# Mutating a minibinder against a CopG family protein

The target is a ribbon-helix-helix protein of the CopG family from a Chloroflexota bacterium.

Target sequence: MTQTRQQDVSDEGAGAEKRLPRSIRFSDREWARLETVAVMRGMTAGELVRAAVLAAVGEPSTTADPGRTLVPLIEQTFRYVHILATATRNRMQEEGRAEELEGLIRSARELQRELQKRPTD

Starting binder: SEEFIEKVKKEIKKAIDKAKNAENILDAVEALLLLRKIIADNFGEDSEEAKEAIERIDEKIAELISQ

All structures and mutational effects described here are computed predictions, not measurements.

## 1. Position 23

The first mutant changes E to A at position 23, a binder loop residue that only grazes target L84 and T88. Predicted effect on binding: essentially none. The alanine cannot be placed reliably, but the glutamate appears to contribute little. The starting design remains the running best.

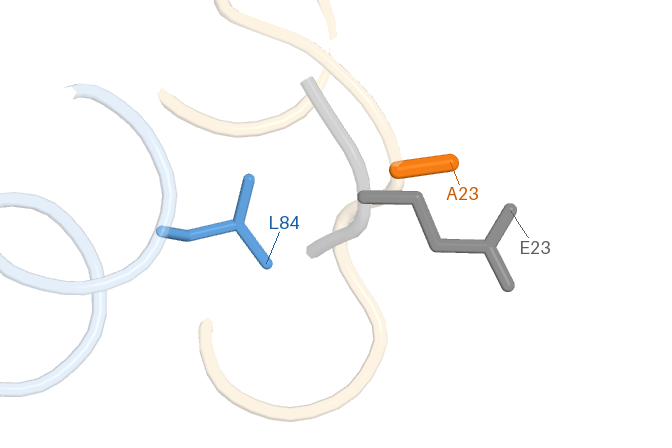
E to A at position 23 near target L84, with the old side chain gray, the new one orange and the target blue. These views use one predicted model apiece and draw its polar contacts as dashes; the description keeps to bonds found in a majority of the models.

## 2. Positions 19 and 26

A to I at position 19 accompanies L to S at position 26. The alanine brushes target T77, Y80 and V81; the leucine rests on S107 and A108. Here the pair lowers predicted binding and is dropped. No dependable pose emerges, though crowding by isoleucine or loss of leucine's nonpolar surface could be responsible.

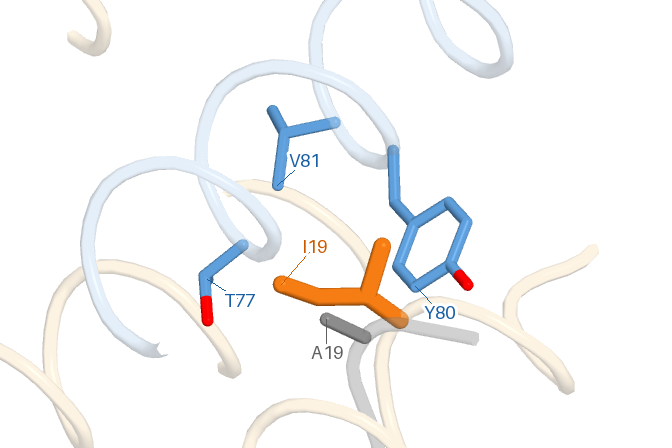
A to I at position 19, beside target T77, Y80 and V81.

## 3. Position 65

I to L at position 65 alters a third-helix residue that touches target R109 and makes a backbone hydrogen bond to it. This mutant is predicted to bind better and becomes the running best. Leucine keeps those interactions and also reaches target I105 and A108, probably because it branches farther from the backbone. That fit seems to outweigh the hydrogen bonds lost at binder K9 and Q67.

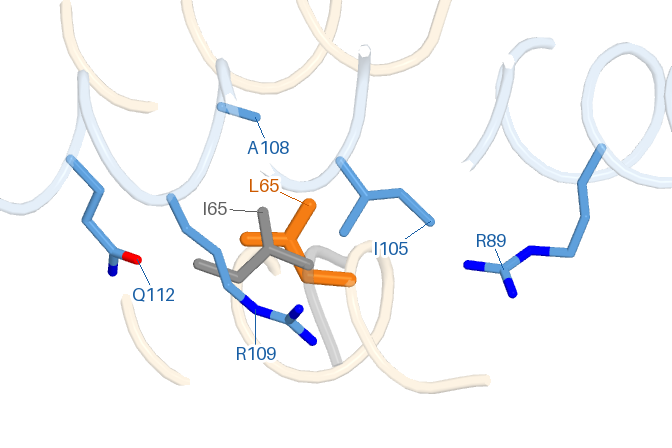
I to L at position 65, among target I105, A108 and R109.

## 4. Position 28

A to W at position 28 enlarges a second-helix residue lying against target V81. Predicted effect: unfavorable, so alanine stays. The mutant's placement is uncertain, but an indole ring probably overfills a space suited to a methyl group.

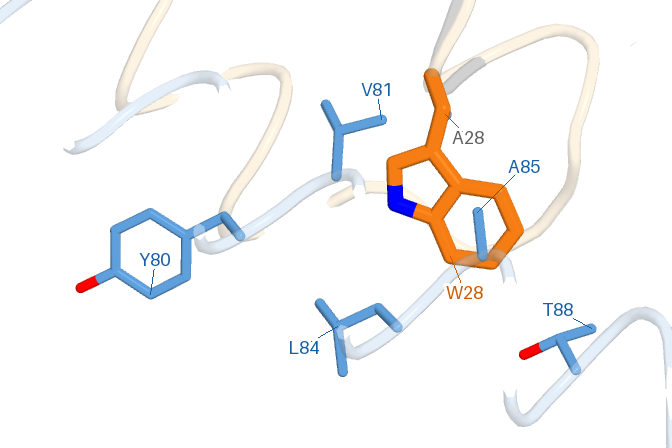
A to W at position 28, near target Y80, V81 and L84.

## 5. Positions 4, 32 and 61

This mutant combines F to N at position 4, L to W at position 32 and I to E at position 61. Binder F4 has no stable partner, L32 meets target F78 and V81, and I61 skims target Q112. Here the combination sharply lowers predicted binding, leaving no credible pose. Extra bulk or a partly buried charge could explain it.

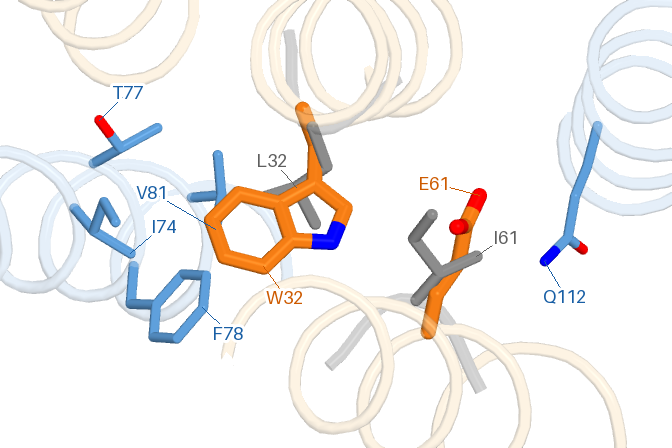
Overlay of L to W at position 32 and I to E at position 61, with target F78, V81 and Q112.

## 6. Positions 20, 25 and 26

The mutations are K to S at position 20, I to T at position 25 and L to I at position 26. Respectively, the old residues contact target Y80, I105, and the patch of L104, S107 and A108. The mutant is expected to bind far worse. Its contacts are unresolved; smaller polar residues and altered branching may spoil the hydrophobic fit.

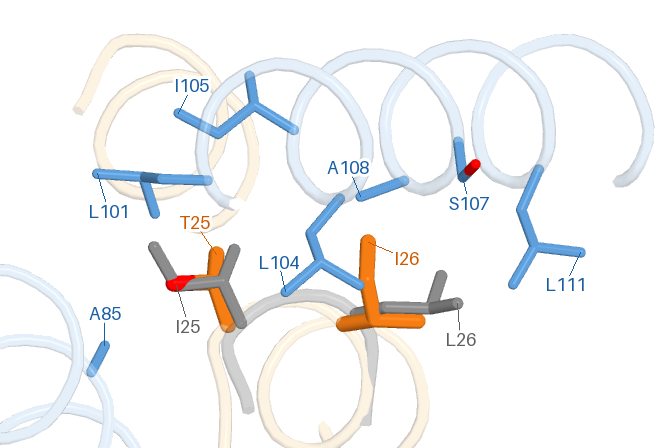
Overlay of I to T at position 25 and L to I at position 26, with target L104, I105 and A108.

## 7. Positions 56, 58 and 65

R to F at position 56 joins D to N at position 58 and L to D at position 65. The arginine pairs with target E75 and leans on F78, the aspartate hydrogen-bonds to Q116, and the leucine covers I105, A108 and R109. Predicted effect: strongly unfavorable. No arrangement is convincing, plausibly because a salt bridge disappears and a carboxylate faces nonpolar surface.

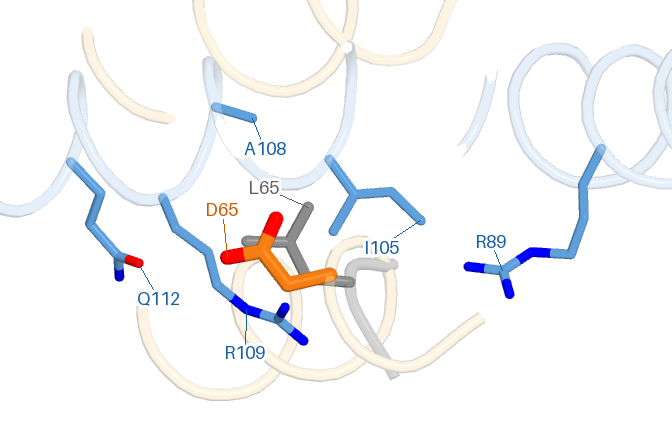
Overlay of L to D at position 65, with target I105, A108 and R109.

## 8. Positions 4 and 26

F to A at position 4 and L to A at position 26 trim both side chains. Only the leucine has steady target contacts, with L104, S107 and A108. Here trimming greatly lowers predicted binding and leaves the pose undetermined. Lost leucine packing is a likely cause, although the phenylalanine might support the binder's fold.

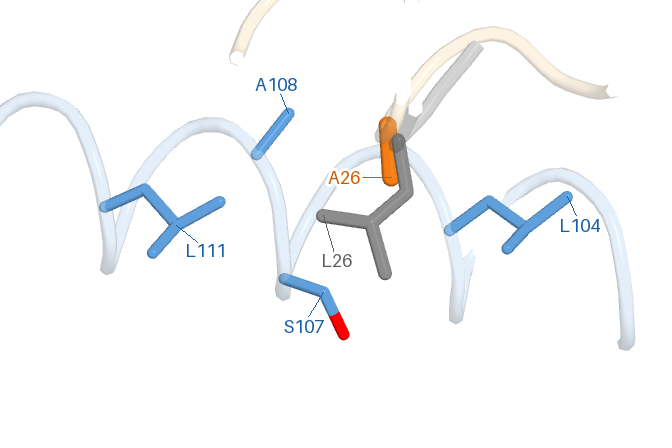
L to A at position 26, facing target L104, S107 and A108.

## 9. Positions 5, 29 and 56

Next come I to W at position 5, V to R at position 29 and R to K at position 56. The old residues touch, in order, target V39, A108, and E75 with F78. This mutant is predicted to bind far worse, and has no trustworthy pose. A long, charged arginine may fit poorly against target A108, but its effect is not isolated.

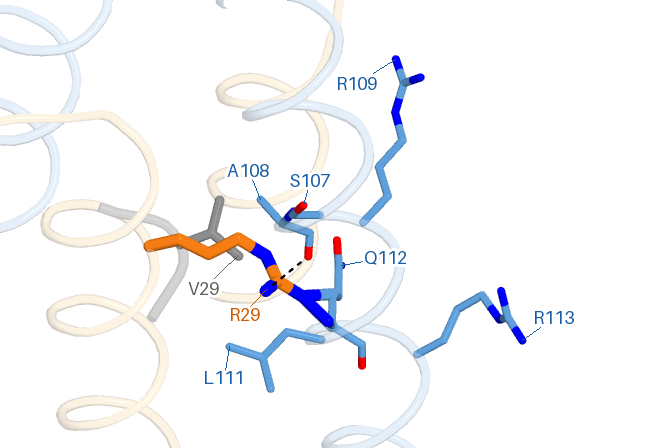
V to R at position 29, near target A108, L111 and Q112.

## 10. Positions 5 and 16

I to Y at position 5 and I to L at position 16 modify the first helix. The former site touches target V39, the latter L73 and Y80. Predicted effect: strongly favorable, and both mutations enter the running best. Tyrosine hydrogen-bonds to the backbone of target G67 and R68 and lies against R68 and L70, while leucine meets Q76, T77 and Y80. Polar anchoring, improved packing or both may account for the gain.

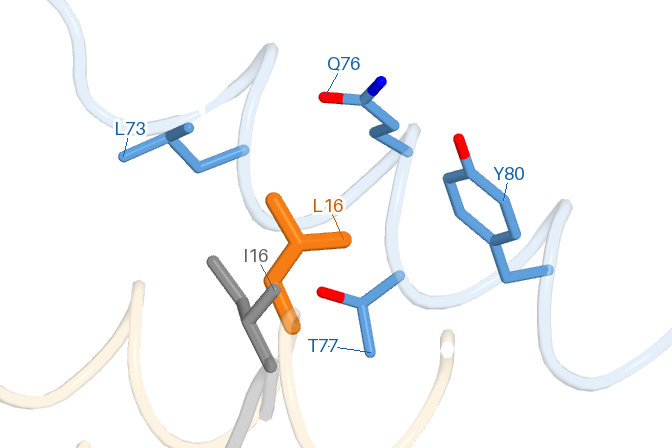
I to L at position 16, alongside target L73, Q76, T77 and Y80.

## 11. Positions 20, 58 and 65

This mutant carries K to H at position 20, D to P at position 58 and L to W at position 65. The original partners are target Y80, Q116, and the patch around A108, respectively. Here the set markedly lowers predicted binding. The geometry is unsettled; proline may disrupt the third helix, and tryptophan may be too large.

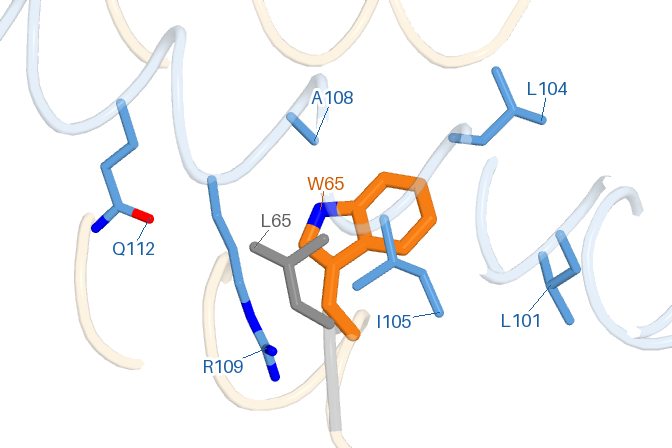
L to W at position 65, near target I105, A108 and R109.

## 12. Positions 32, 42 and 56

L to K at position 32 comes with N to H at position 42 and R to I at position 56. The leucine contacts target F78 and V81, the asparagine nothing consistently, and the arginine E75 and F78. The mutant is expected to bind much worse and cannot be positioned with confidence. Burying lysine and removing the salt bridge are both plausible costs.

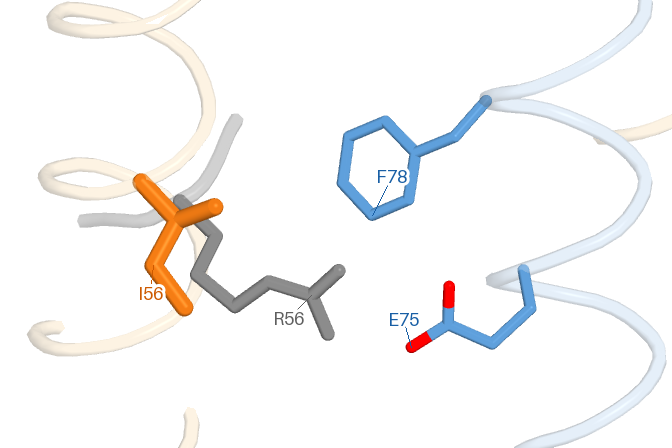
Overlay of R to I at position 56, with target E75 and F78.

## 13. Positions 49, 56 and 58

The third helix receives E to D at position 49, R to E at position 56 and D to S at position 58. The original glutamate grazes target M40 and R41, the arginine pairs with E75, and the aspartate bonds to Q116. Predicted effect: strongly unfavorable. New contacts are uncertain, but repulsion between binder E56 and target E75 may contribute.

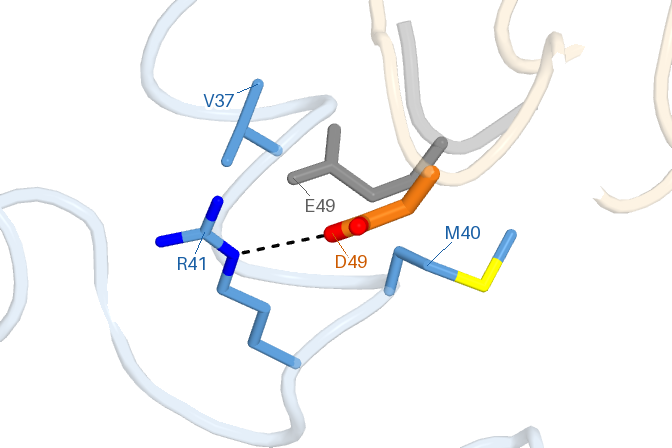
E to D at position 49, beside target V37, M40 and R41.

## 14. Positions 23, 30 and 50

The mutations are E to K at position 23, E to K at position 30 and A to G at position 50. The first site brushes target T88, the second rests on L111, and the third lacks a steady partner. Here the combination raises predicted binding, and all three join the running best. Their contacts are unchanged and do not explain the gain, although binder L64 regains its contact with target V81.

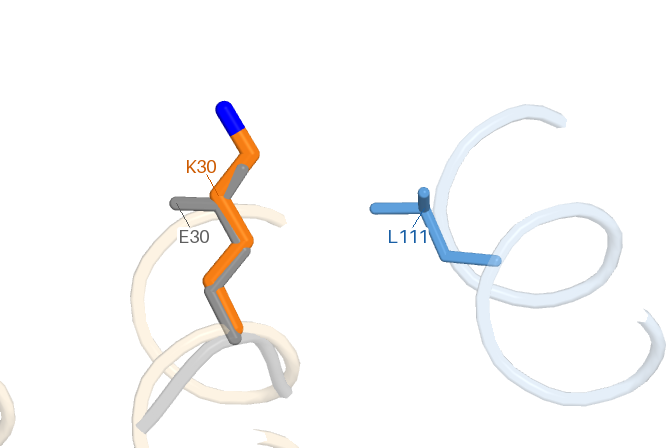
E to K at position 30, next to target L111.

## 15. Positions 16, 32 and 43

This mutant has L to A at position 16, L to F at position 32 and F to Q at position 43. Binder L16 covers target Q76, T77 and Y80; L32 meets target F78 and V81; F43 lies on target T36, V39 and M40. It is predicted to bind far worse, with no well-defined pose. Removing or reshaping hydrophobic side chains probably undermines the packing.

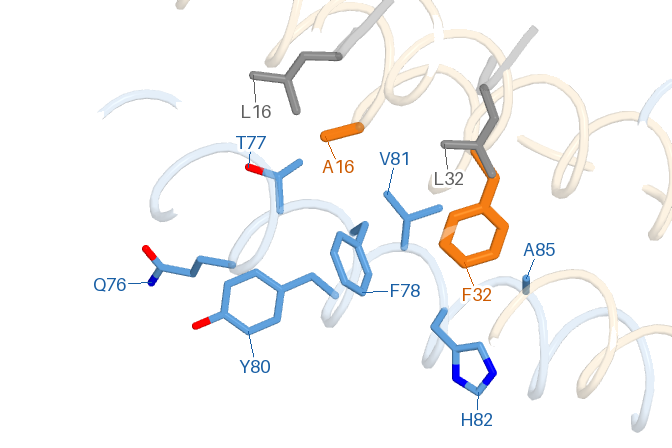
L to F at position 32 and L to A at position 16, near target T77, F78, Y80 and V81.

## 16. Position 60

K to E at position 60 reverses the charge of a residue that touches target F78, V81 and H82 and hydrogen-bonds to the histidine. Predicted effect: negligible, and lysine stays. Glutamate keeps only the contact with target F78, suggesting that the hydrogen bond is dispensable.

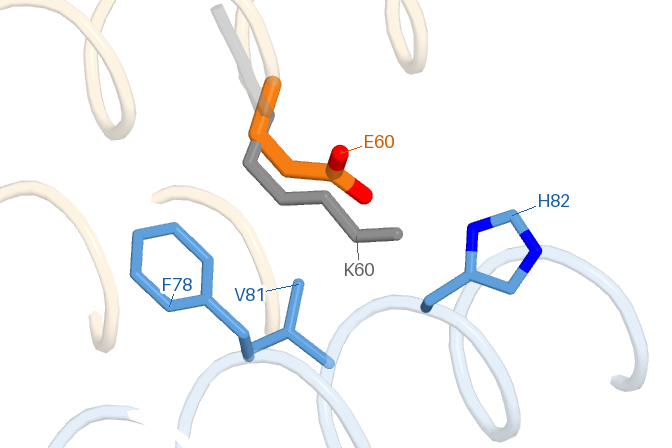
K to E at position 60, with target F78, V81 and H82.

## 17. Position 13

K to M at position 13 replaces a lysine resting on target L73. Here the mutation keeps predicted binding about steady and is not retained. Methionine scarcely reaches that leucine, so its nonpolar character probably adds little.

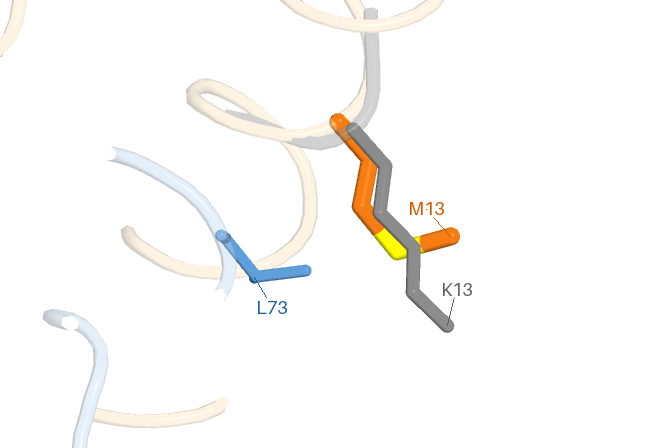
K to M at position 13, beside target L73.

## 18. Positions 22, 29 and 49

A to D at position 22 accompanies V to N at position 29 and E to F at position 49. The alanine touches target L84, the valine A108, and the glutamate M40 while pairing with R41. The mutant is predicted to bind far worse. The binder shifts: aspartate has no stable contact, asparagine only skims target A108, and phenylalanine meets G67, L70 and I74. Polar groups at nonpolar sites and the lost salt bridge probably outweigh this new packing.

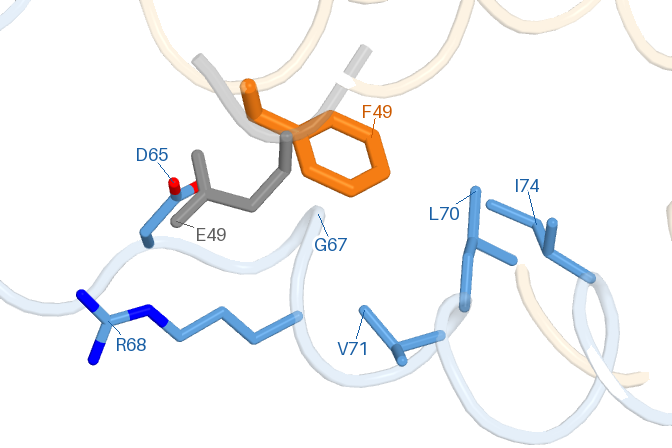
Overlay of E to F at position 49, with target G67, L70 and I74.

## What the target wants

The overall best is mutant 14, predicted to bind far better than the start, with a confidently modelled interface. It carries Y5, L16, K23, K30, G50 and L65.

Final binder: SEEFYEKVKKEIKKALDKAKNAKNILDAVKALLLLRKIIADNFGEDSEEGKEAIERIDEKIAELLSQ

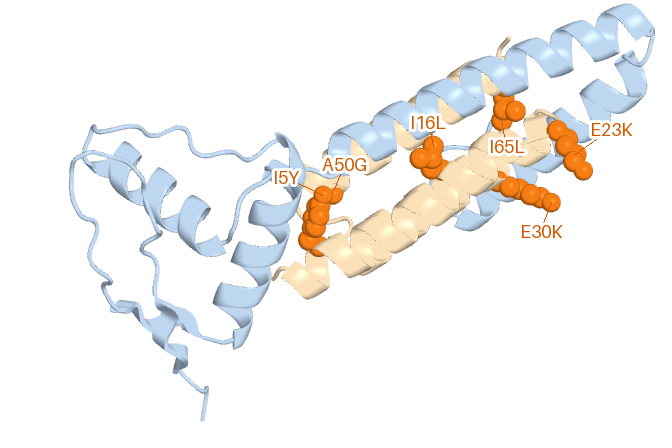
The final complex, with the target pale blue, the binder pale orange and side chains that differ from the start as orange spheres.

The predictions favor closely fitted nonpolar side chains along the target's helices. Binder L16, a small A28 and L32 cover the target surface from Q76 to V81. Binder I25, L26, V29 and L65 cover the region around target I105 and A108, and binder F43 covers target V39 and M40. Only the gain from L65 is isolated by a single mutation.

Around this core, the favored design uses tyrosine at position 5 to reach the target backbone at G67, glutamate at 49 to pair with target R41, and aspartate at 58 to bond with target Q116. Arginine at 56 also seems worth keeping, although it is only ever replaced alongside other mutations and its salt bridge is absent from the final model. Binder positions 13, 23 and 60 appear more tolerant.

The predictions disfavor bulk at position 28. Combined mutants, less conclusively, argue against charged or aromatic residues at 32 and 65, polar residues at 29, smaller ones at 26, and proline within the third helix.